# Substitutions in a minibinder against a Mycoplasmopsis cynos protein

The target is a methyltransferase domain-containing protein from Mycoplasmopsis cynos.

Target sequence, possibly a single domain: MPEIKDLLLEKRRYGLKETITLNEIKLLKNHAPVQKIIGYIEMQDVIIDVSKNVLIPRYETEELIIKILSDHTKSKNLKVLDLCAGSGFIGLALKKHRPNWDVFLVDISPEAIEECNINAKKII

Starting binder: SRRRRRLGELDDGDNMVIVITSSGVVVYEVDDDDDDDDEEEVEELFEEILEEYKEEAGEPNIVPLSN

This is the structural model for those sequences.
């Protein structure tokens, strides 16, 4: 269960005001992860909105992105399918680091696609 | 017959599609022969992968991030 201290630490990480509202306390009591309360995370030089009903990217996902970029450093025009894209984090991070790659974010969930579009507008 | 590549015209990723799934990363490649239709084969592979996804998971929504 996330606690008030966990939320304040995450706010400090992002340079946000280290205060807590009544709505945030209610969300903590309902077991909302601190990343969902803040509504975004920053990883791989991108800021990802996670406020919709999508999975929060994990640190292991960051390692996957690093490996893809490292394995294909010479590739100028790759075609990438990010199936089950969720927030779009993986595909968007790849596209930001490799603007000439053709990246497609794919998901059956309309809410995930809304998040993808929100994040794409901020990052691309 | 073989075709010579010219500097600046090479594209190291033109014969593959990288697919990111819930279980990991899969790289799909087409045959790297002397034919100049690799791009068409990659597009056919791309469409086949999407059709397989549709059969397993349902009708997809797609957000292209092309320039």

Every structure and binding outcome here is computed rather than measured.

## Mutant 1

Binder Ile20 pairs its backbone with target Leu81 and Leu83, and binder Glu43 forms a salt bridge with target Lys79. Would we regret ordering p.Ile20Pro with p.Glu43Val?

Result: Probably; predicted binding is far worse, so the starting design remains the parent, our best so far. Both positions lose their contacts. Proline, lacking an amide hydrogen, probably disrupts the strand pairing.

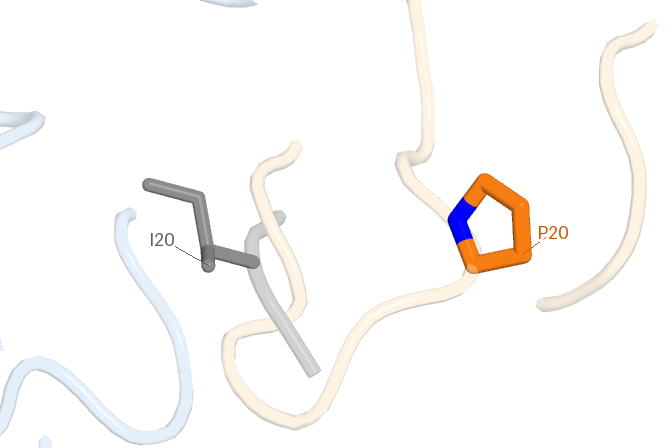
p.Ile20Pro, old binder overlaid on the new pose, with the old side chain gray and the new orange; target residues, blue elsewhere, are too distant to draw. Each close-up shows one of several predicted models, with close polar atoms joined by dashes; a bond that most other predictions lack is treated as absent in the text.

## Mutant 2

Binder Asp11 hydrogen-bonds to target Asn77, binder Val19 and Phe46 share target Leu81, and binder Ser66 grazes the surface. Do p.Asp11Phe, p.Val19Ile, p.Phe46Tyr and p.Ser66Ala strengthen binding?

Result: No, modelled binding gets much weaker. Phe11 loses the hydrogen bond, but Ile19 and Tyr46 keep their predecessors' partners. The contacts do not explain so large a drop.

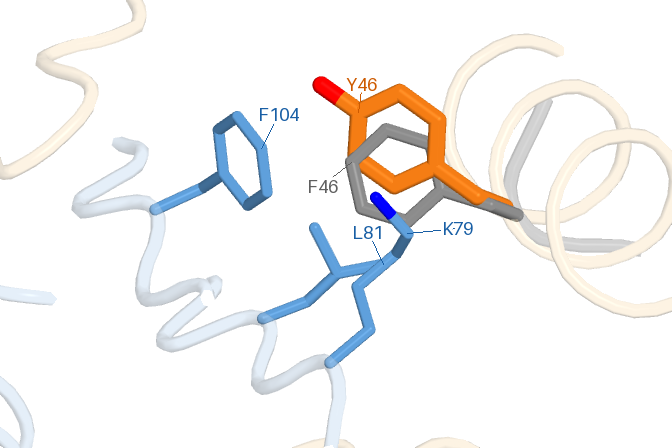
p.Phe46Tyr beside target Lys79, Leu81 and Phe104.

## Mutant 3

Binder Leu65 nestles among target Leu92, Lys95, Val103 and Leu105, while binder Val17 meets target Lys79. True or false: p.Asp11Lys, p.Val17Trp, p.Leu65Trp and p.Asn67Trp would boost affinity.

Result: False; predicted affinity falls sharply. Trp17 and Trp67 add packing, but Lys11 has no stable partner and Trp65 only skims the target. Tryptophan may be too bulky for the leucine's pocket.

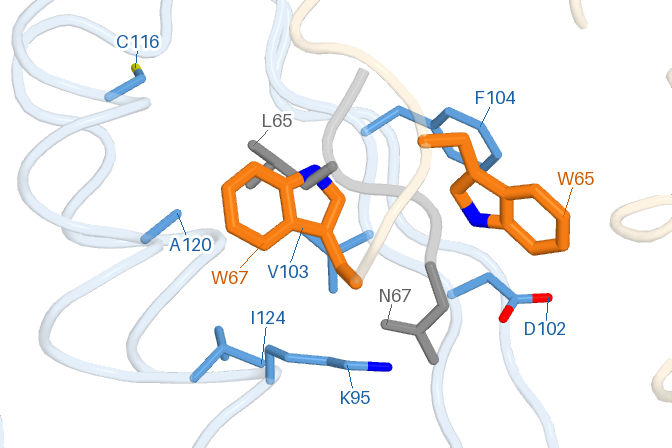
p.Leu65Trp and p.Asn67Trp, old binder overlaid, near target Lys95, Val103 and Ile124.

## Mutant 4

Binder Val42 brushes target Lys79, the salt-bridge partner of binder Glu43. Does a mutant with p.Val42Lys and p.Glu43Phe gain or lose affinity?

Result: Neither; computed affinity is about conserved, and the parent stays. The bridge disappears, Lys42 lies against target Lys79, and binder Asp14 reaches target Lys76 and Asn77. Either the bridge matters little or these contacts compensate.

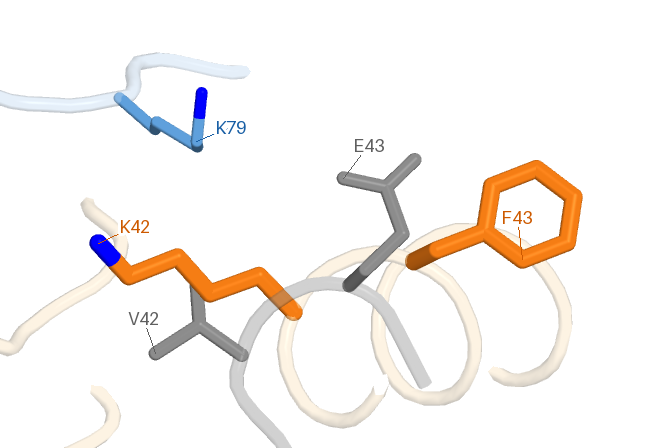
p.Val42Lys and p.Glu43Phe around target Lys79.

## Mutant 5

Binder Ile18 touches target His72 and Leu78; binder Val25, target Leu64 and Ile68; binder Tyr53, target Leu83 and Val106. Is combining p.Ile18Phe, p.Val25Leu, p.Glu43Gln and p.Tyr53Phe worth a synthesis for tighter binding?

Result: Probably not; predicted binding looks unchanged, and we keep the parent. Phe18 adds target Ile68 and Val80, and Phe53 adds target Ile108, but Leu25 leaves target Leu64 and the salt bridge goes. Gains and losses may cancel.

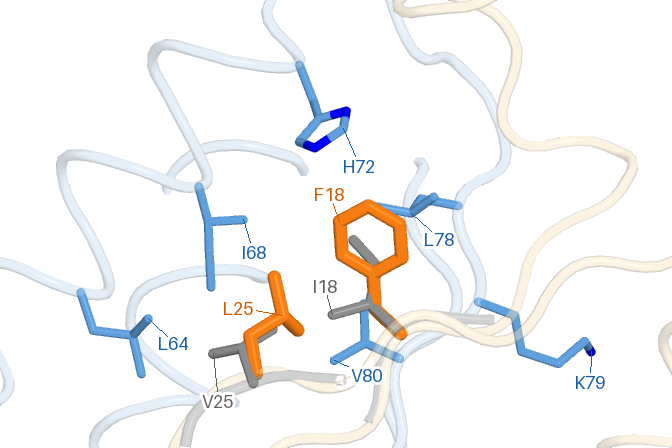
p.Ile18Phe and p.Val25Leu with target Leu64, Ile68, His72 and Val80.

## Mutant 6

Binder Leu10 has no stable partner, Asp11 bonds to target Asn77, and binder Phe46 covers target Lys79, Leu81 and Phe104. Binder Asn61 pairs with target Asp107. Do p.Leu10Pro, p.Asp11Thr, p.Phe46Met and p.Asn61Glu leave binding better or worse?

Result: Better, by prediction, and this becomes the parent. Thr11 hydrogen-bonds to target His72, flexible Met46 covers the same patch, and Glu61 keeps the backbone pairing. Binder Asp14 engages target Lys76 and Asn77. A better-seated loop may help, though no substitution can be credited alone.

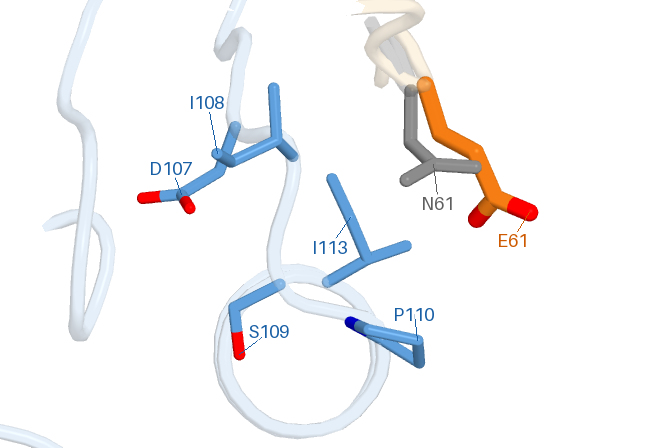
p.Asn61Glu near target Asp107, Ile108 and Ile113.

## Mutant 7

Binder Gly13 and Asp14 hydrogen-bond to the target's Ser75–Asn77 loop, while binder Ile18 and Leu65 pair with target strands. Would we regret ordering p.Gly13Pro, p.Asp14Phe, p.Ile18Phe and p.Leu65Glu?

Result: Probably; expected binding is far worse. The complex cannot be modelled reliably, so its contacts are unknown. Phe18 appears tolerated in mutant 5, so suspicion falls on the altered loop and on placing a charge in a largely hydrophobic pocket.

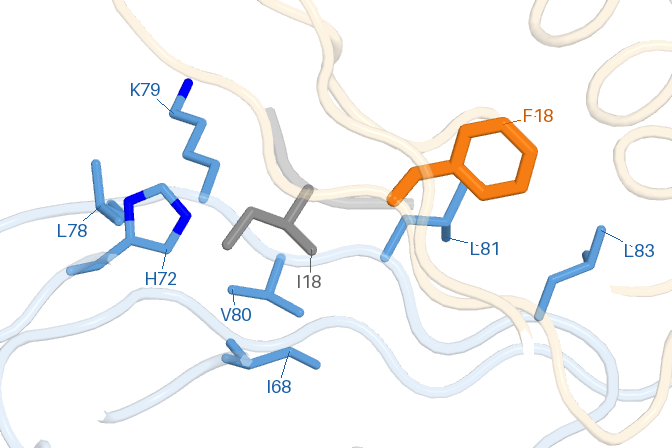
p.Ile18Phe with target Ile68, His72 and Leu78.

## Mutant 8

Binder Pro64 rests on target Phe104, and binder Asn67 lightly touches target Lys95, Pro99 and Ile124. Do p.Pro64Ile and p.Asn67Asp strengthen binding?

Result: No, modelled binding stays about the same, and neither is kept. Ile64 still meets target Phe104, suggesting that another nonpolar side chain can serve there. Asp67 stays peripheral, forming no salt bridge with target Lys95.

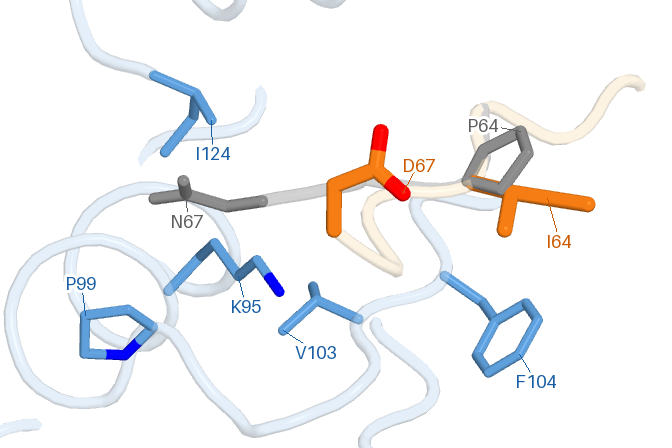
p.Pro64Ile and p.Asn67Asp near target Lys95, Pro99 and Phe104.

## Mutant 9

Binder Asp14 holds the target loop, and Tyr53 now hydrogen-bonds to target Leu83's backbone. Binder Glu59 grazes target Ile108, and binder Ile62 spans target Phe104 and Val106. True or false: p.Asp14Ser, p.Tyr53Phe, p.Glu59Trp and p.Ile62Trp would boost affinity.

Result: False; predicted affinity goes down. Ser14 and Phe53 lose those hydrogen bonds, Trp62 loses target Phe104, and Trp59 gains no real packing. The added bulk apparently fails to repay these losses.

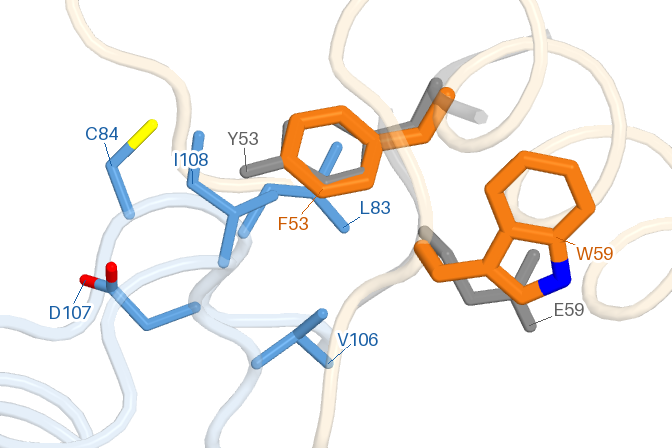
p.Tyr53Phe and p.Glu59Trp with target Leu83, Cys84, Val106 and Ile108.

## Mutant 10

Binder Val42 leans on target Lys79, while binder Ser66 scarcely reaches target Lys95 and Ile124. Does a mutant with p.Val42Leu and p.Ser66Val gain or lose affinity?

Result: It gains predicted affinity and becomes the parent. Val66 settles against target Asp102 and Phe104. Leu42 stays on target Lys79, which gains a salt bridge with binder Glu39. Extending the nonpolar cover plausibly helps, though either substitution could be responsible.

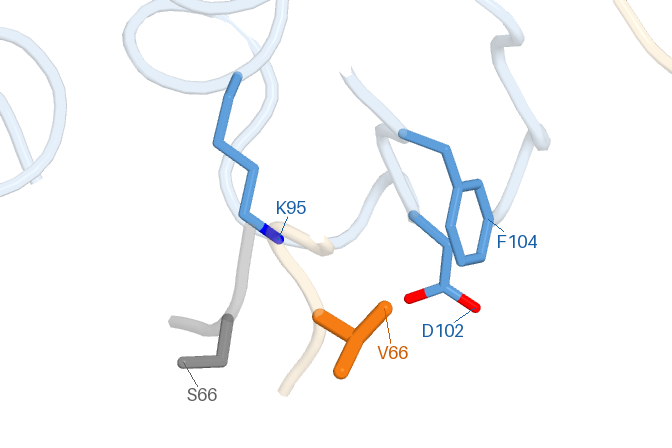
p.Ser66Val beside target Lys95, Asp102 and Phe104.

## Mutant 11

Binder Thr11 hydrogen-bonds to target Asp71 and His72, and binder Ile18 contacts target His72, Leu78 and Trp101. For tighter binding, is p.Thr11Asp with p.Ile18Met worth synthesizing?

Result: Probably not; computed binding looks unchanged, so the parent stands. Asp11 retains only the backbone bond to target Asp71. Met18 trades target Trp101 for Ile68 and Val80. Preserved backbone pairing may explain the tolerance.

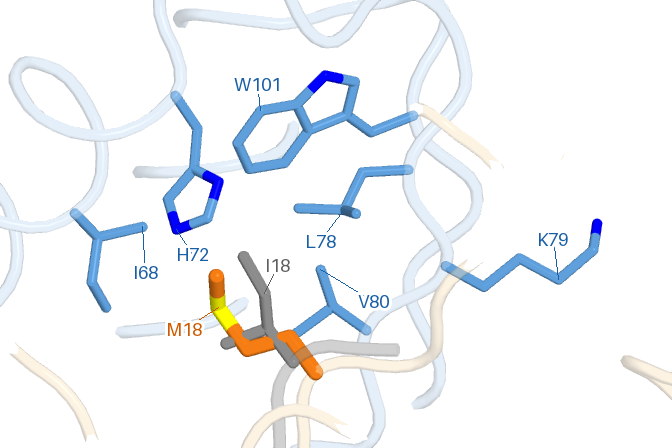
p.Ile18Met among target Ile68, His72, Val80 and Trp101.

## Mutant 12

Binder Ile18 adjoins target His72; binder Tyr53 covers target Leu83, Val106 and Ile108. Binder Glu61 pairs with target Asp107, and binder Leu65 fills its pocket. Do p.Ile18Tyr, p.Tyr53Lys, p.Glu61Lys and p.Leu65Phe leave binding better or worse?

Result: Far worse, by prediction. Tyr18 gains a hydrogen bond to target His72 and Lys61 keeps its pairing, but Lys53 and Phe65 largely disengage. Losing these two hydrophobic anchors is the likely cost.

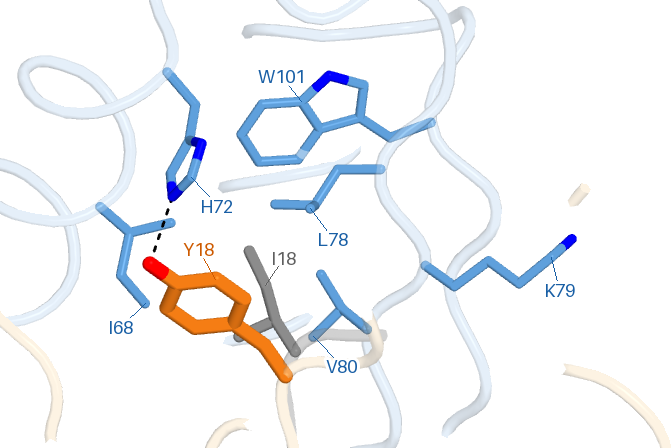
p.Ile18Tyr among target Ile68, His72, Leu78 and Val80.

## Mutant 13

Binder Asp14 and Met16 contact the target's Lys76–Leu78 stretch. Binder Ile20 touches target Ile68, Val80, Asp82 and Ile90; binder Val25, target Leu64. Would we regret ordering p.Asp14Ala, p.Met16Phe, p.Ile20Val and p.Val25Ile?

Result: Probably; modelled binding gets worse. Phe16 and Ile25 add contacts, but Ala14 releases the loop and the shorter Val20 loses target Ile68 and Val80. Those losses seem to outweigh the additions.

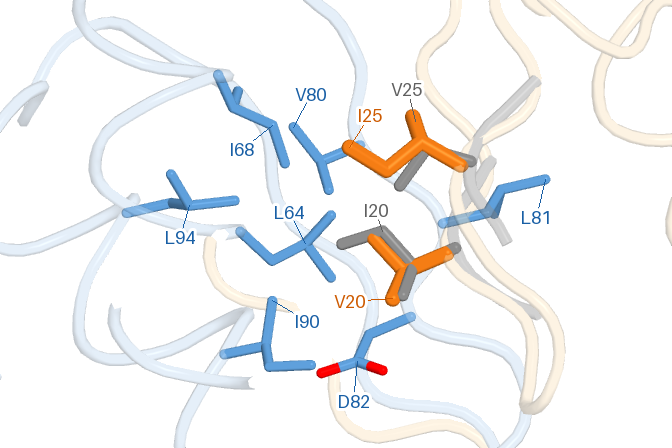
p.Ile20Val and p.Val25Ile with target Leu64, Ile68, Val80 and Ile90.

## Mutant 14

Binder Thr11 and Asp14 hydrogen-bond along the target's Asp71–Asn77 stretch. Binder Met46 covers target Lys79, Leu81 and Phe104, and binder Asn67 bonds to target Lys95 and Pro99. Do p.Thr11Leu, p.Asp14Tyr, p.Met46Val and p.Asn67Thr strengthen binding?

Result: No, predicted binding is much weaker, and the binder shifts position. Leu11 and Tyr14 detach, Val46 hardly reaches target Leu81, and Thr67 keeps only target Pro99. Lost hydrogen bonds and valine's short reach probably both contribute.

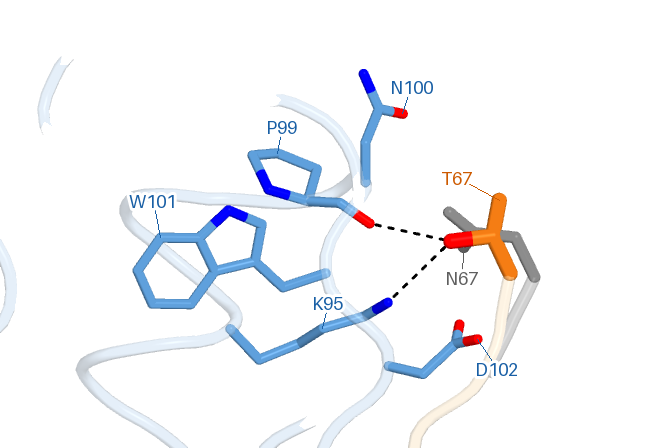
p.Asn67Thr near target Lys95 and Pro99.

## Mutant 15

Binder Asp14 grips the target loop, Glu39 bridges to target Lys79, and binder Glu43 now lacks a stable partner. Binder Val63 touches target Leu105, Ile113 and Asn117. True or false: p.Asp14Met, p.Glu39Asp, p.Glu43Gly and p.Val63Ile would boost affinity.

Result: False; computed affinity goes down. Met14 loses the loop bonds, Asp39 seems too short for the bridge, and Ile63 swaps target Leu105 for Cys116. The polar losses may be responsible, and glycine could also loosen the binder's helix.

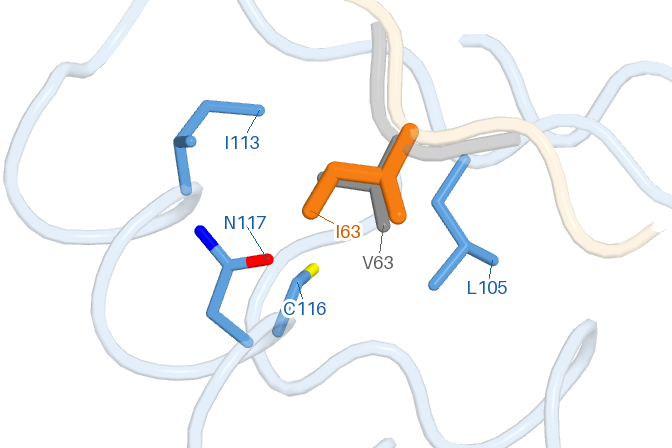
p.Val63Ile among target Leu105, Ile113, Cys116 and Asn117.

## Mutant 16

Binder Leu7 lies on target Lys67 and Ile68, binder Met46 covers the patch around target Leu81, and binder Val63 and Leu65 share target Leu105. Does a mutant with p.Leu7His, p.Met46Val, p.Val63Ala and p.Leu65Ala gain or lose affinity?

Result: It loses a great deal of predicted affinity. All four positions shed contacts, and Ala65 no longer fills the pocket. The smaller side chains at 46, 63 and 65 probably leave hydrophobic target surface uncovered.

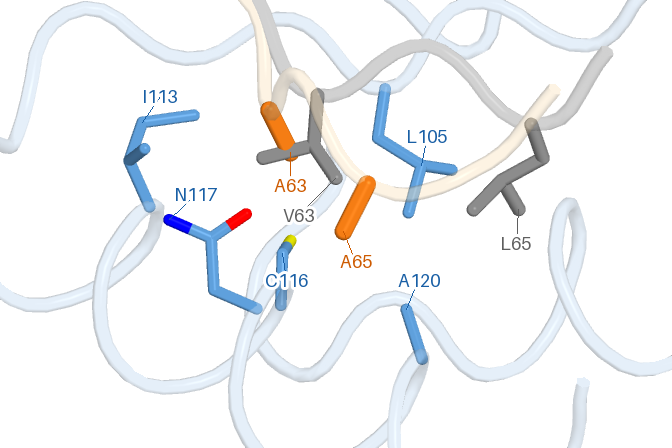
p.Leu65Ala and p.Val63Ala, old binder overlaid, near target Leu105, Ile113, Asn117 and Ala120.

## Mutant 17

Binder Leu7 contacts target Lys67 and Ile68, and binder Asp12 rests against target Lys74. Is p.Leu7Ala with p.Asp12Trp worth synthesizing for tighter binding?

Result: Probably not; predicted binding looks unchanged, and the parent is retained. Neither new residue holds a lasting contact, which suggests that these two side chains contribute little.

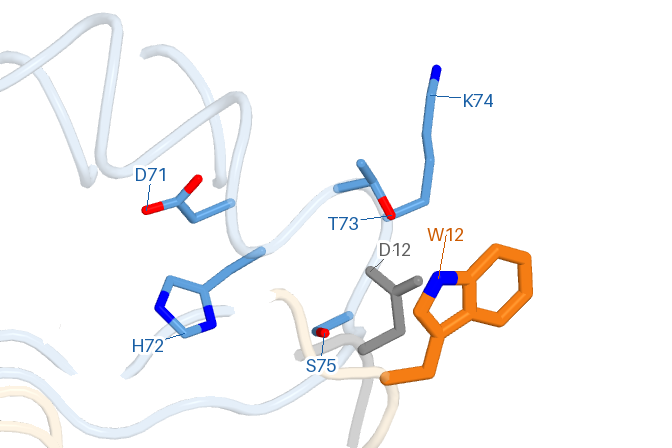
p.Asp12Trp beside target residues Asp71 through Ser75.

## What this target wants

The best design overall is mutant 10, predicted to bind better than the start, with a confidently modelled interface. It carries p.Leu10Pro, p.Asp11Thr, p.Val42Leu, p.Phe46Met, p.Asn61Glu and p.Ser66Val.

Final binder: SRRRRRLGEPTDGDNMVIVITSSGVVVYEVDDDDDDDDEEELEELMEEILEEYKEEAGEPEIVPLVN

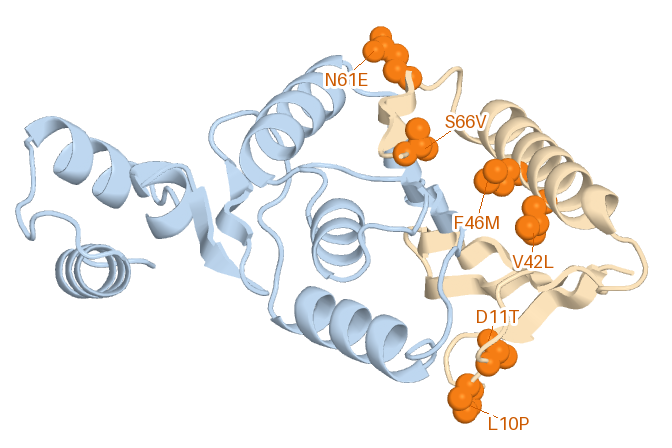
The final complex, target pale blue and binder pale orange, with side chains that differ from the start as orange spheres.

The predictions favor two stretches of backbone pairing: binder positions 18 and 20 along target Lys79–Leu83, and binder 61, 63 and 65 along target Val103–Asp107. Isoleucine suits position 20 and leucine suits 65, while 18 appears to accept phenylalanine or methionine as well. Because substitutions always come in groups, each preference is an inference.

Over the target's Leu81, Leu83, Phe104 and Val106, the models favor nonpolar side chains with enough reach: methionine at binder 46 and an aromatic ring at 53, supplemented by Leu42 and Val66 together. The target's Lys76–Asn77 backbone calls for a polar partner, supplied by binder Asp14.

The predictions argue against proline at binder 20, valine at 46, and replacing Asp14 or Leu65. Every mutant that changes Leu65, whether to a larger, smaller or charged residue, is predicted to bind far worse.